Student: The target is bacterial 3-hydroxyacyl-[acyl-carrier-protein] dehydratase: MAGTRNIEILLPHRSPFLFVDEIISCDDEGSVSKRKFTEKDFFFRGHFPKYPVVPGMILVEAMAQAGGAALSFQRKFEEGSLYFLGTVDKVKFRKQVRPGDIVRMEIKNLRVSKNMIKQSGKAYVGGTLCAEAEWMCLVGITV

The starting minibinder is: NESEEEWDEKAARLIAKVERILKKMEAESSPEDVLKIIEEAVKEDPKLEFGLYMAFLRKFFGQ

Predicted structure:
Amino acid sequence: MAGTRNIEILLPHRSPFLFVDEIISCDDEGSVSKRKFTEKDFFFRGHFPKYPVVPGMILVEAMAQAGGAALSFQRKFEEGSLYFLGTVDKVKFRKQVRPGDIVRMEIKNLRVSKNMIKQSGKAYVGGTLCAEAEWMCLVGITV
Amino acid sequence: NESEEEWDEKAARLIAKVERILKKMEAESSPEDVLKIIEEAVKEDPKLEFGLYMAFLRKFFGQ
């Protein structure tokens, strides 16, 4: 299934806390999305001033946003749904992501139900695996 | 794997808990006071740490 760049319809998140630029493709098994991190991302000023690196926590959030957005794009959930991270497991950070890097996020749908989803994801830069995690999101929380 | 009923019951409990915590956070304007709410909630249920700190960042940096 072809993707979209219209992410703001799919999620309630906005700049500077929106970390998905595009859903490249998706199907029942998962999705592929991307995000370019730049010097304008707020966390680089503090993490770290002399050697900017995307915090691992932000990479996990980005993957969860991507996985949730793709499910909303496929009409599994209402557009604008909030995907609240309820648990995060099996986290591994293998290579740092820096300003200028385009992160490709490959997400697998492990379990999808009415108010709770479980997914796993892998984040790549140029084909190099940088991060991976498994998570559960709650869906249906009123913001 | 858990049954659908067990999953639905777990989701309902967690959603109610998270909504209660998020409402407390919404009522506060001080980052310090919001962090105290999060710290208490995480002490009781450590698995909520990621989601609550993302909500904190969204409140104060993603407006």

Tutor: All structures and binding effects here are computed predictions rather than laboratory measurements.

Student: Weaker or stronger: the binder with K to A at position 43?

Tutor: Neither, as predicted. Neither side chain holds a contact with the target from this spot in helix 2. A backbone hydrogen bond between binder G51 and target L85 drops out at no evident cost. The starting design remains the incumbent, our best so far.

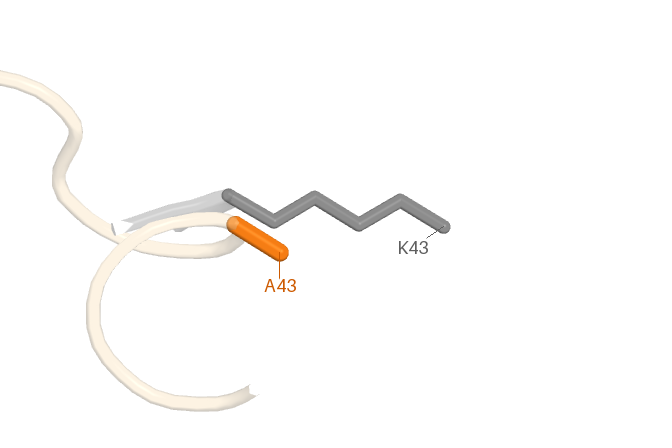
K to A at position 43, old side chain gray and new orange; target residues, otherwise blue, are too distant to appear. Throughout, dashed lines are the polar contacts of just the one model drawn; some don't hold up in repeat predictions, and the text doesn't count them.

Student: Would you expect L to Q at position 14, K to G at 47, F to I at 50 and M to H at 54 to destabilise the complex?

Tutor: Yes, it is likely much destabilised, and no reliable pose emerges. The old side chains met target L138 from position 14, T87 from 47, M57, V60 and V88 from 50, and F17, M57 and E61 from 54. Disturbing so much largely hydrophobic packing plausibly hurts, but no single swap can be blamed.

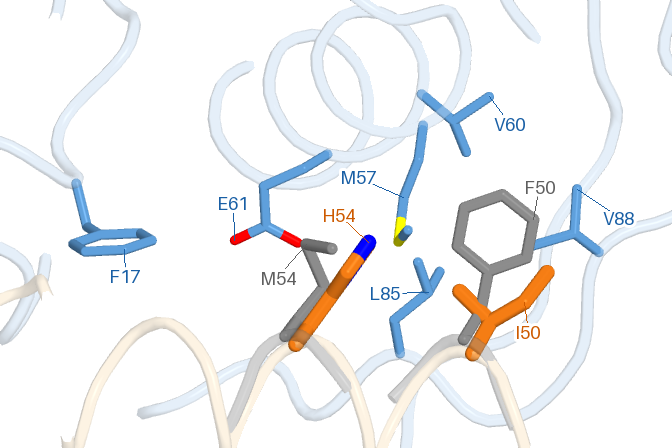
F to I at position 50 and M to H at 54, with target F17, M57, E61 and V88.

Student: Is F to L at position 61 an improvement over the incumbent?

Tutor: No, it's predicted to be on par. Both residues rest against target F42 from helix 3, so an aromatic ring seems unnecessary. Binder G51 again loses its backbone bond.

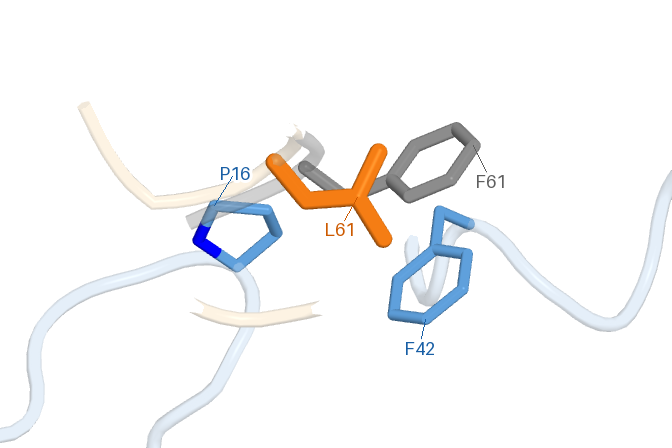
F to L at position 61, with target P16 and F42.

Student: Comment on whether E to K at position 26, D to E at 45, F to A at 50 and R to E at 58 favour binding.

Tutor: Together they favour predicted binding, and this mutant becomes the incumbent. In helix 3, F50 reached target M57, V60 and V88, whereas the small A50 sits against target L85. Binder E58 keeps arginine's contact with target F17 and adds a hydrogen bond to target H13, a natural partner for a carboxylate. Positions 26 and 45 make no lasting contact either way, so the helix 3 swaps are the likelier contributors, though neither is isolated.

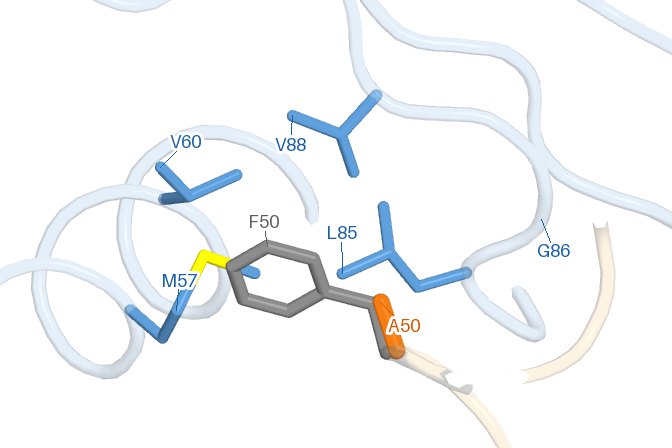
F to A at position 50, with target M57, V60, L85 and V88.

Student: Weaker or stronger with I to R at position 15?

Tutor: Much weaker, in the prediction. From helix 1, isoleucine nestles against target N115, L138 and I141. Arginine keeps only I141 of these, while hydrogen bonding to the target backbone at V139 and G140. Binder E19 also loses a hydrogen bond to target T142. The new bonds apparently cannot replace the hydrophobic fit.

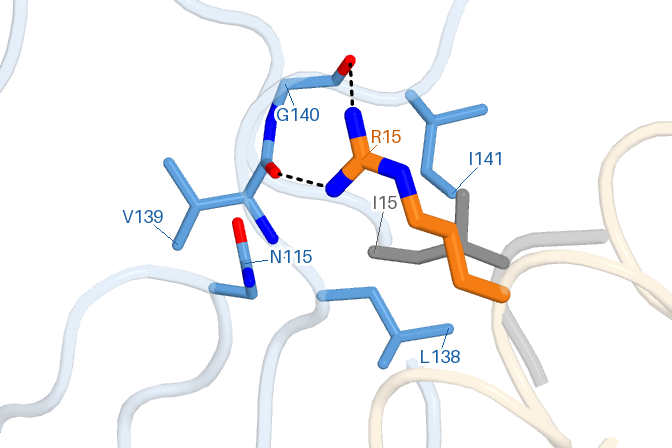
I to R at position 15, with target N115 and L138 through I141.

Student: Would I to V at position 15, V to A at 18, K to R at 23 and E to R at 58 destabilise the complex?

Tutor: No, stability likely stays the same, so the incumbent stands. V15 keeps target L138 and I141 but loses N115, and A18 retains target F84 and I141. R23 gains a hydrogen bond to the backbone of target T142, while R58 loses the one to target H13. Gains and losses may cancel.

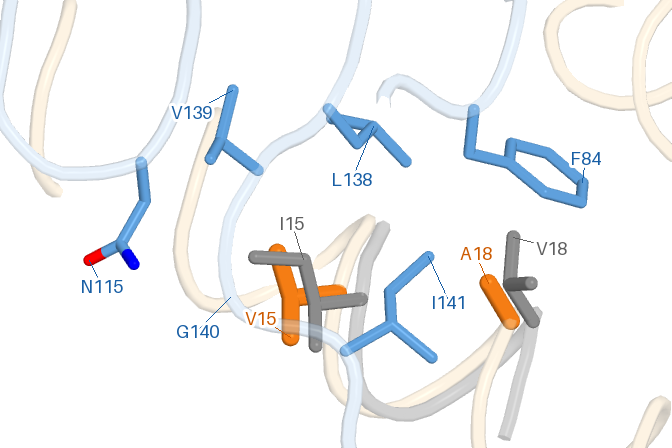
I to V at position 15 and V to A at 18, with target F84, N115, L138 and I141.

Student: Does G to W at position 62 improve on the incumbent?

Tutor: No, it's a predicted step backward. This loop glycine grazes target S15 and P16, whereas tryptophan finds no stable contact. Its bulk may be hard to accommodate, though the contacts don't settle the cause.

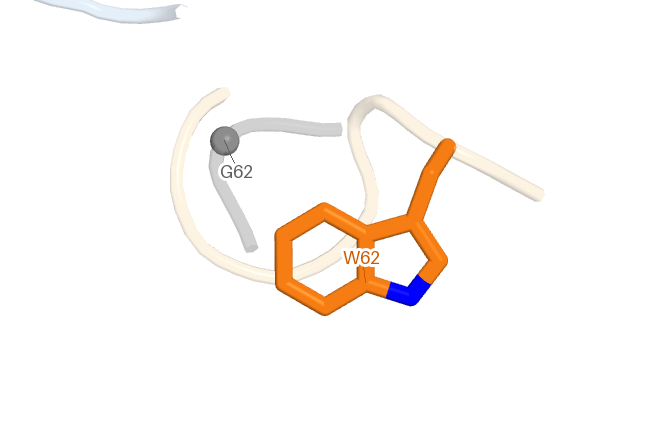
G to W at position 62, with the old binder overlaid on the new pose and no target residue near enough to draw.

Student: Does V to A at position 18, alone, favour or disfavour binding?

Tutor: It favours binding in the prediction, and this mutant is the new incumbent. Both side chains lie against target F84 and I141, so the contacts don't explain the gain; perhaps alanine lets helix 1 settle more comfortably. The three swaps that accompanied it earlier seem collectively to have masked its benefit.

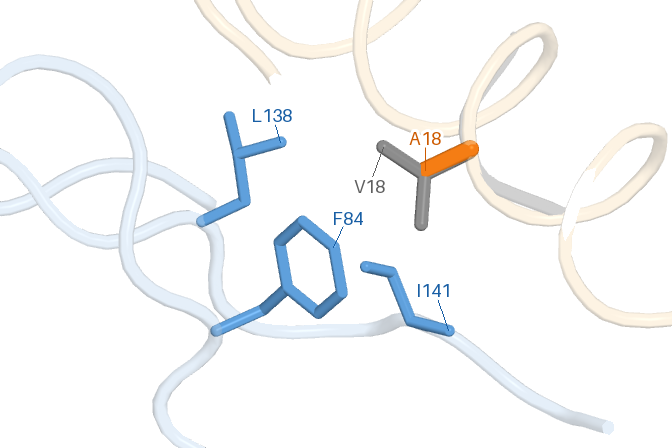
V to A at position 18, with target F84, L138 and I141.

Student: Weaker or stronger: the binder with I to E at position 15?

Tutor: Far weaker, as modelled. Glutamate still reaches target L138 and I141 and bonds to the backbone of G140, but loses N115. Hydrogen bonds from binder E4 to target S113 and binder E19 to target T142 also go. Both charges now fare badly here, suggesting a cost to burying charge against this greasy patch.

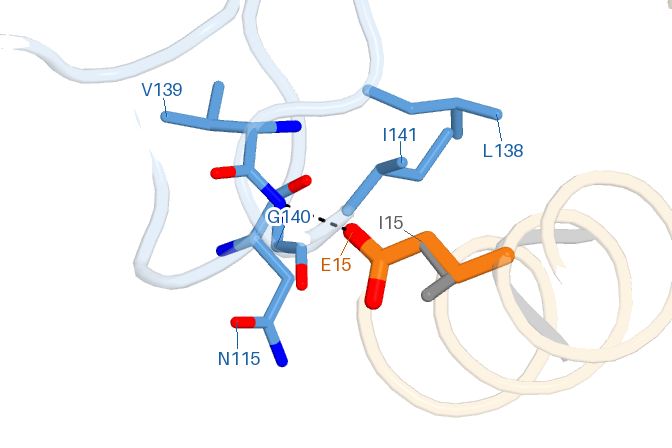
I to E at position 15, with target N115, L138, G140 and I141.

Student: Would you expect W to E at position 7, I to S at 15, G to V at 51 and E to W at 58 to destabilise the complex?

Tutor: Yes, likely severely, and the binder cannot be placed with confidence. W7 covered target R111, S113 and M116 through K118, I15 filled the hydrophobic patch, G51 bonded backbone to backbone with target L85, and E58 bonded to target H13. Polar residues at 7 and 15 may sacrifice packing, and bulk at 51 and 58 may crowd the interface, but their effects can't be separated.

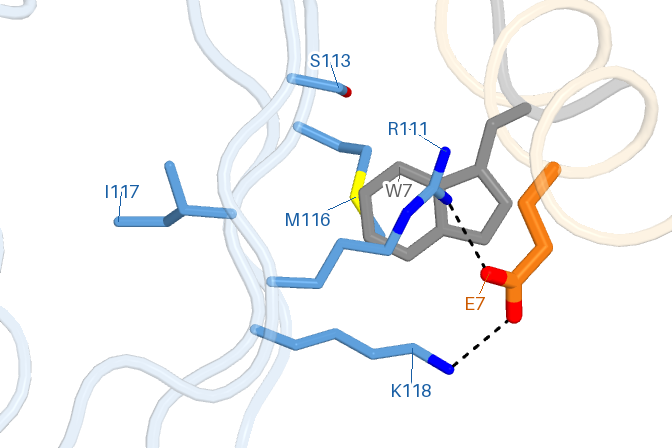
W to E at position 7, with target R111, S113, M116, I117 and K118.

Student: Is the mutant with E to D at position 4, E to A at 28, S to D at 30 and E to R at 58 an improvement?

Tutor: No, it's computed to be a step backward. The shorter D4 keeps the salt bridge to target R111 but loses the bond to S113. R58 keeps target F17 but gives up H13, and binder K10 leaves target M116. Loop positions 28 and 30 have no settled contact before or after, so the lost hydrogen bonds are plausible suspects.

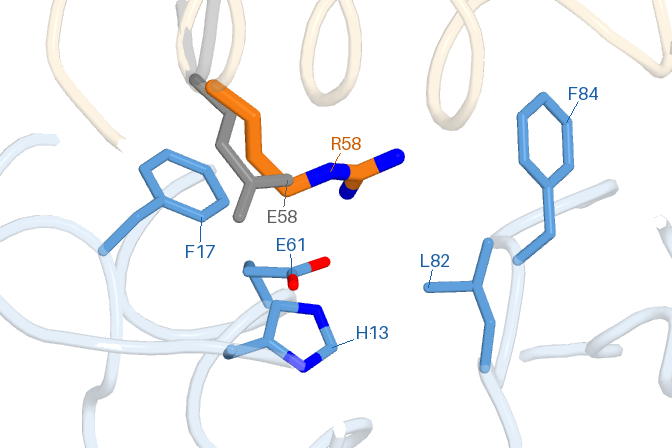
E to R at position 58, with target H13, F17 and E61.

Student: Comment on E to D at position 4, W to M at 7, A to G at 11 and I to V at 15: favourable or unfavourable?

Tutor: Neither, by prediction. D4 still pairs with target R111, M7 keeps tryptophan's partners except target I117, and V15 keeps all of isoleucine's. G11 only skims target N115 and M116, where alanine packed. Binder S3 and L48 gain contacts with target R111 and F84, respectively, which may compensate. Smaller hydrophobic residues seem tolerable in this combination, but the incumbent stays.

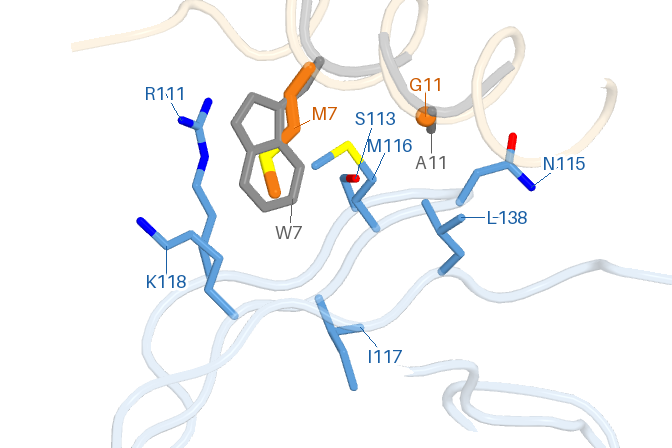
W to M at position 7 and A to G at 11, with target R111, N115, M116 and I117.

Student: Weaker or stronger with just K to R at position 23?

Tutor: Neither is expected. Lysine brushes target V143, and arginine brushes target T142 and V143. The swap preserves the charge at the edge of the interface and changes little.

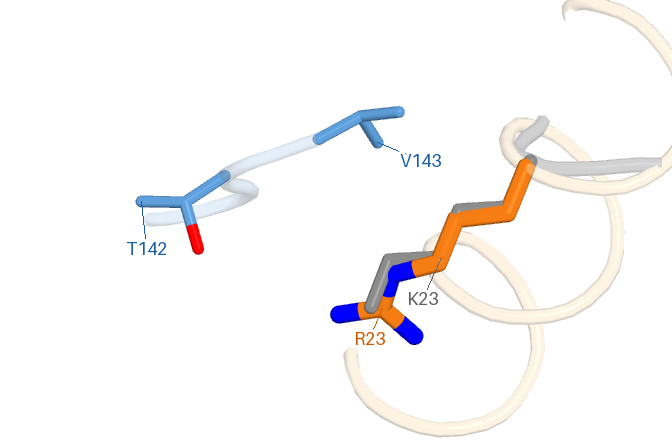
K to R at position 23, with target T142 and V143.

Student: Would E to I at position 2, E to I at 4, D to S at 8 and E to T at 58 destabilise the complex?

Tutor: Yes, likely by a lot. Target R111 loses its hydrogen bond to the binder backbone at position 2 and its salt bridge to E4. Target S113 loses bonds from binder E4 and D8. T58 misses target H13 and hardly reaches F17. Removing these acids together appears to strip polar anchors from both helices.

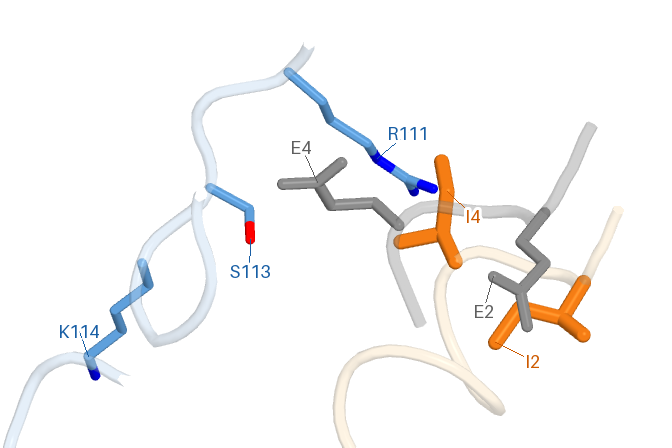
E to I at positions 2 and 4, with target R111, S113 and K114.

Student: Is G to A at position 62 an improvement over the incumbent?

Tutor: No, it's modelled as on par. Alanine packs against target P16 and F17, where glycine only grazed P16. A methyl group seems to fit better than tryptophan does, yet the extra contact brings no clear gain.

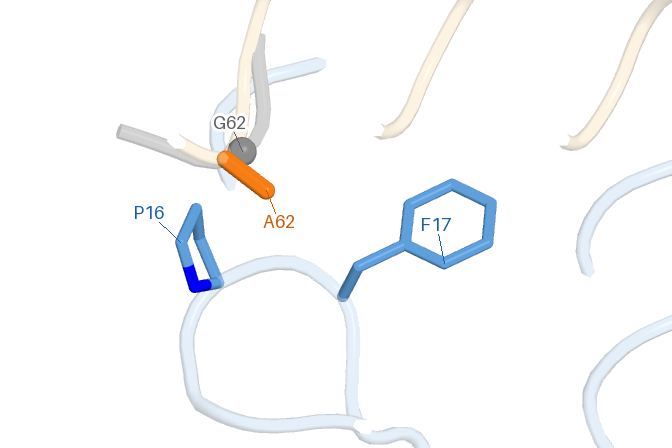
G to A at position 62, with target P16 and F17.

Student: Do L to M at position 14, E to K at 19, L to A at 22 and E to Q at 58 favour or disfavour binding?

Tutor: They strongly disfavour predicted binding. M14 keeps target L138 and adds M136, but K19 retains only target I141, losing glutamate's hydrogen bonds to T142. A22 falls short of target F84 and V143, which leucine reached, and Q58 keeps target F17 without bonding to H13. Any of these losses could contribute.

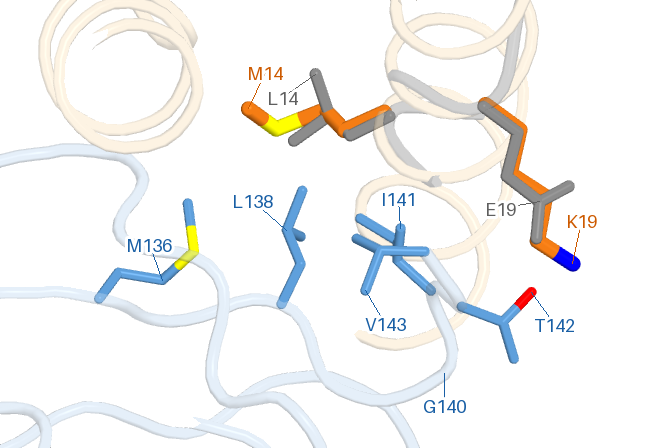
E to K at position 19 and L to M at 14, with target M136, L138, I141 and T142.

Student: Weaker or stronger: the binder with K to L at position 23?

Tutor: Neither, as computed. Leucine leans on target V143, which lysine scarcely met, but this peripheral contact seems to add little.

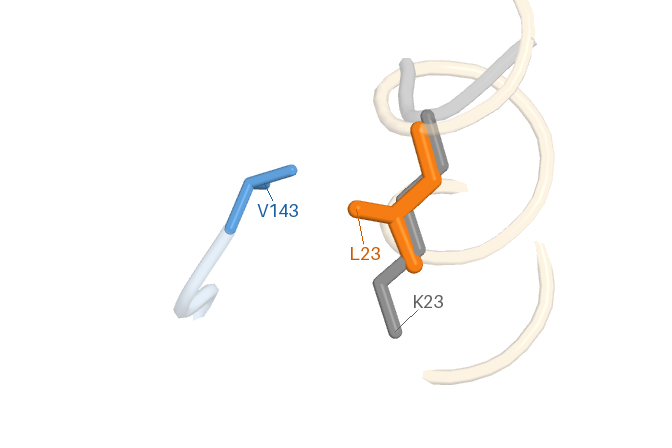
K to L at position 23, with target V143.

Student: Would you expect K to R at position 23, A to F at 50, L to M at 57 and E to A at 58 to destabilise the complex?

Tutor: Yes, it is likely destabilised. R23 bonds to the backbone of target T142, F50 adds target M57 and V88 to its L85 contact, and the binder's M57 meets target F17 as leucine did. A58 keeps target F17 but loses H13. Giving up the earlier pairing of A50 and E58 may outweigh the added contacts.

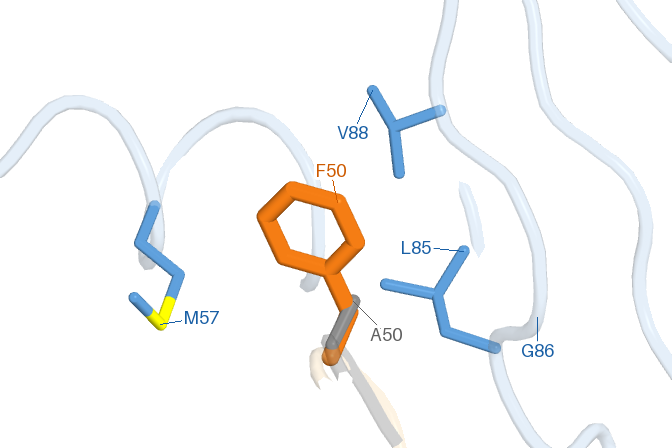
A to F at position 50, with target M57, L85, G86 and V88.

Student: Which design is best overall?

Tutor: The incumbent, carrying V to A at position 18, E to K at 26, D to E at 45, F to A at 50 and R to E at 58. It is predicted to bind far better than the start, with a confidently modelled interface: NESEEEWDEKAARLIAKAERILKKMKAESSPEDVLKIIEEAVKEEPKLEAGLYMAFLEKFFGQ

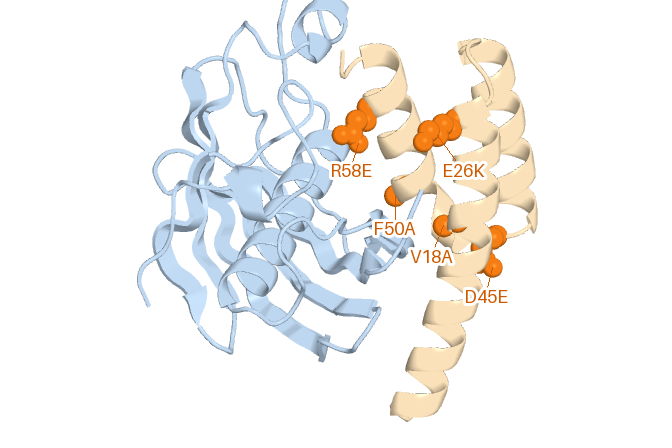
The final complex, target pale blue and binder pale orange, with side chains changed from the start as orange spheres.

Student: What does this target want from a binder?

Tutor: Along helix 1, the predictions favour hydrophobic packing flanked by acids. Binder W7 and A11 cover target M116, L14 and I15 meet target L138, and A18 and L22 meet target F84. Single swaps give the clearest advice: avoid charge at 15, and prefer alanine to valine at 18. Combined swaps support keeping acids at 4, 8 and 19 for target R111, S113 and T142.

Along helix 3, they favour small A50 beside target L85 together with E58 bonding to target H13, though neither is tested alone. The best design also keeps G51 against the target backbone, M54 and L57 on target F17, and F61 on target F42, where leucine serves too. Avoid tryptophan at 62, and expect little from extra packing at 23 or 62: more contact does not by itself mean better predicted binding.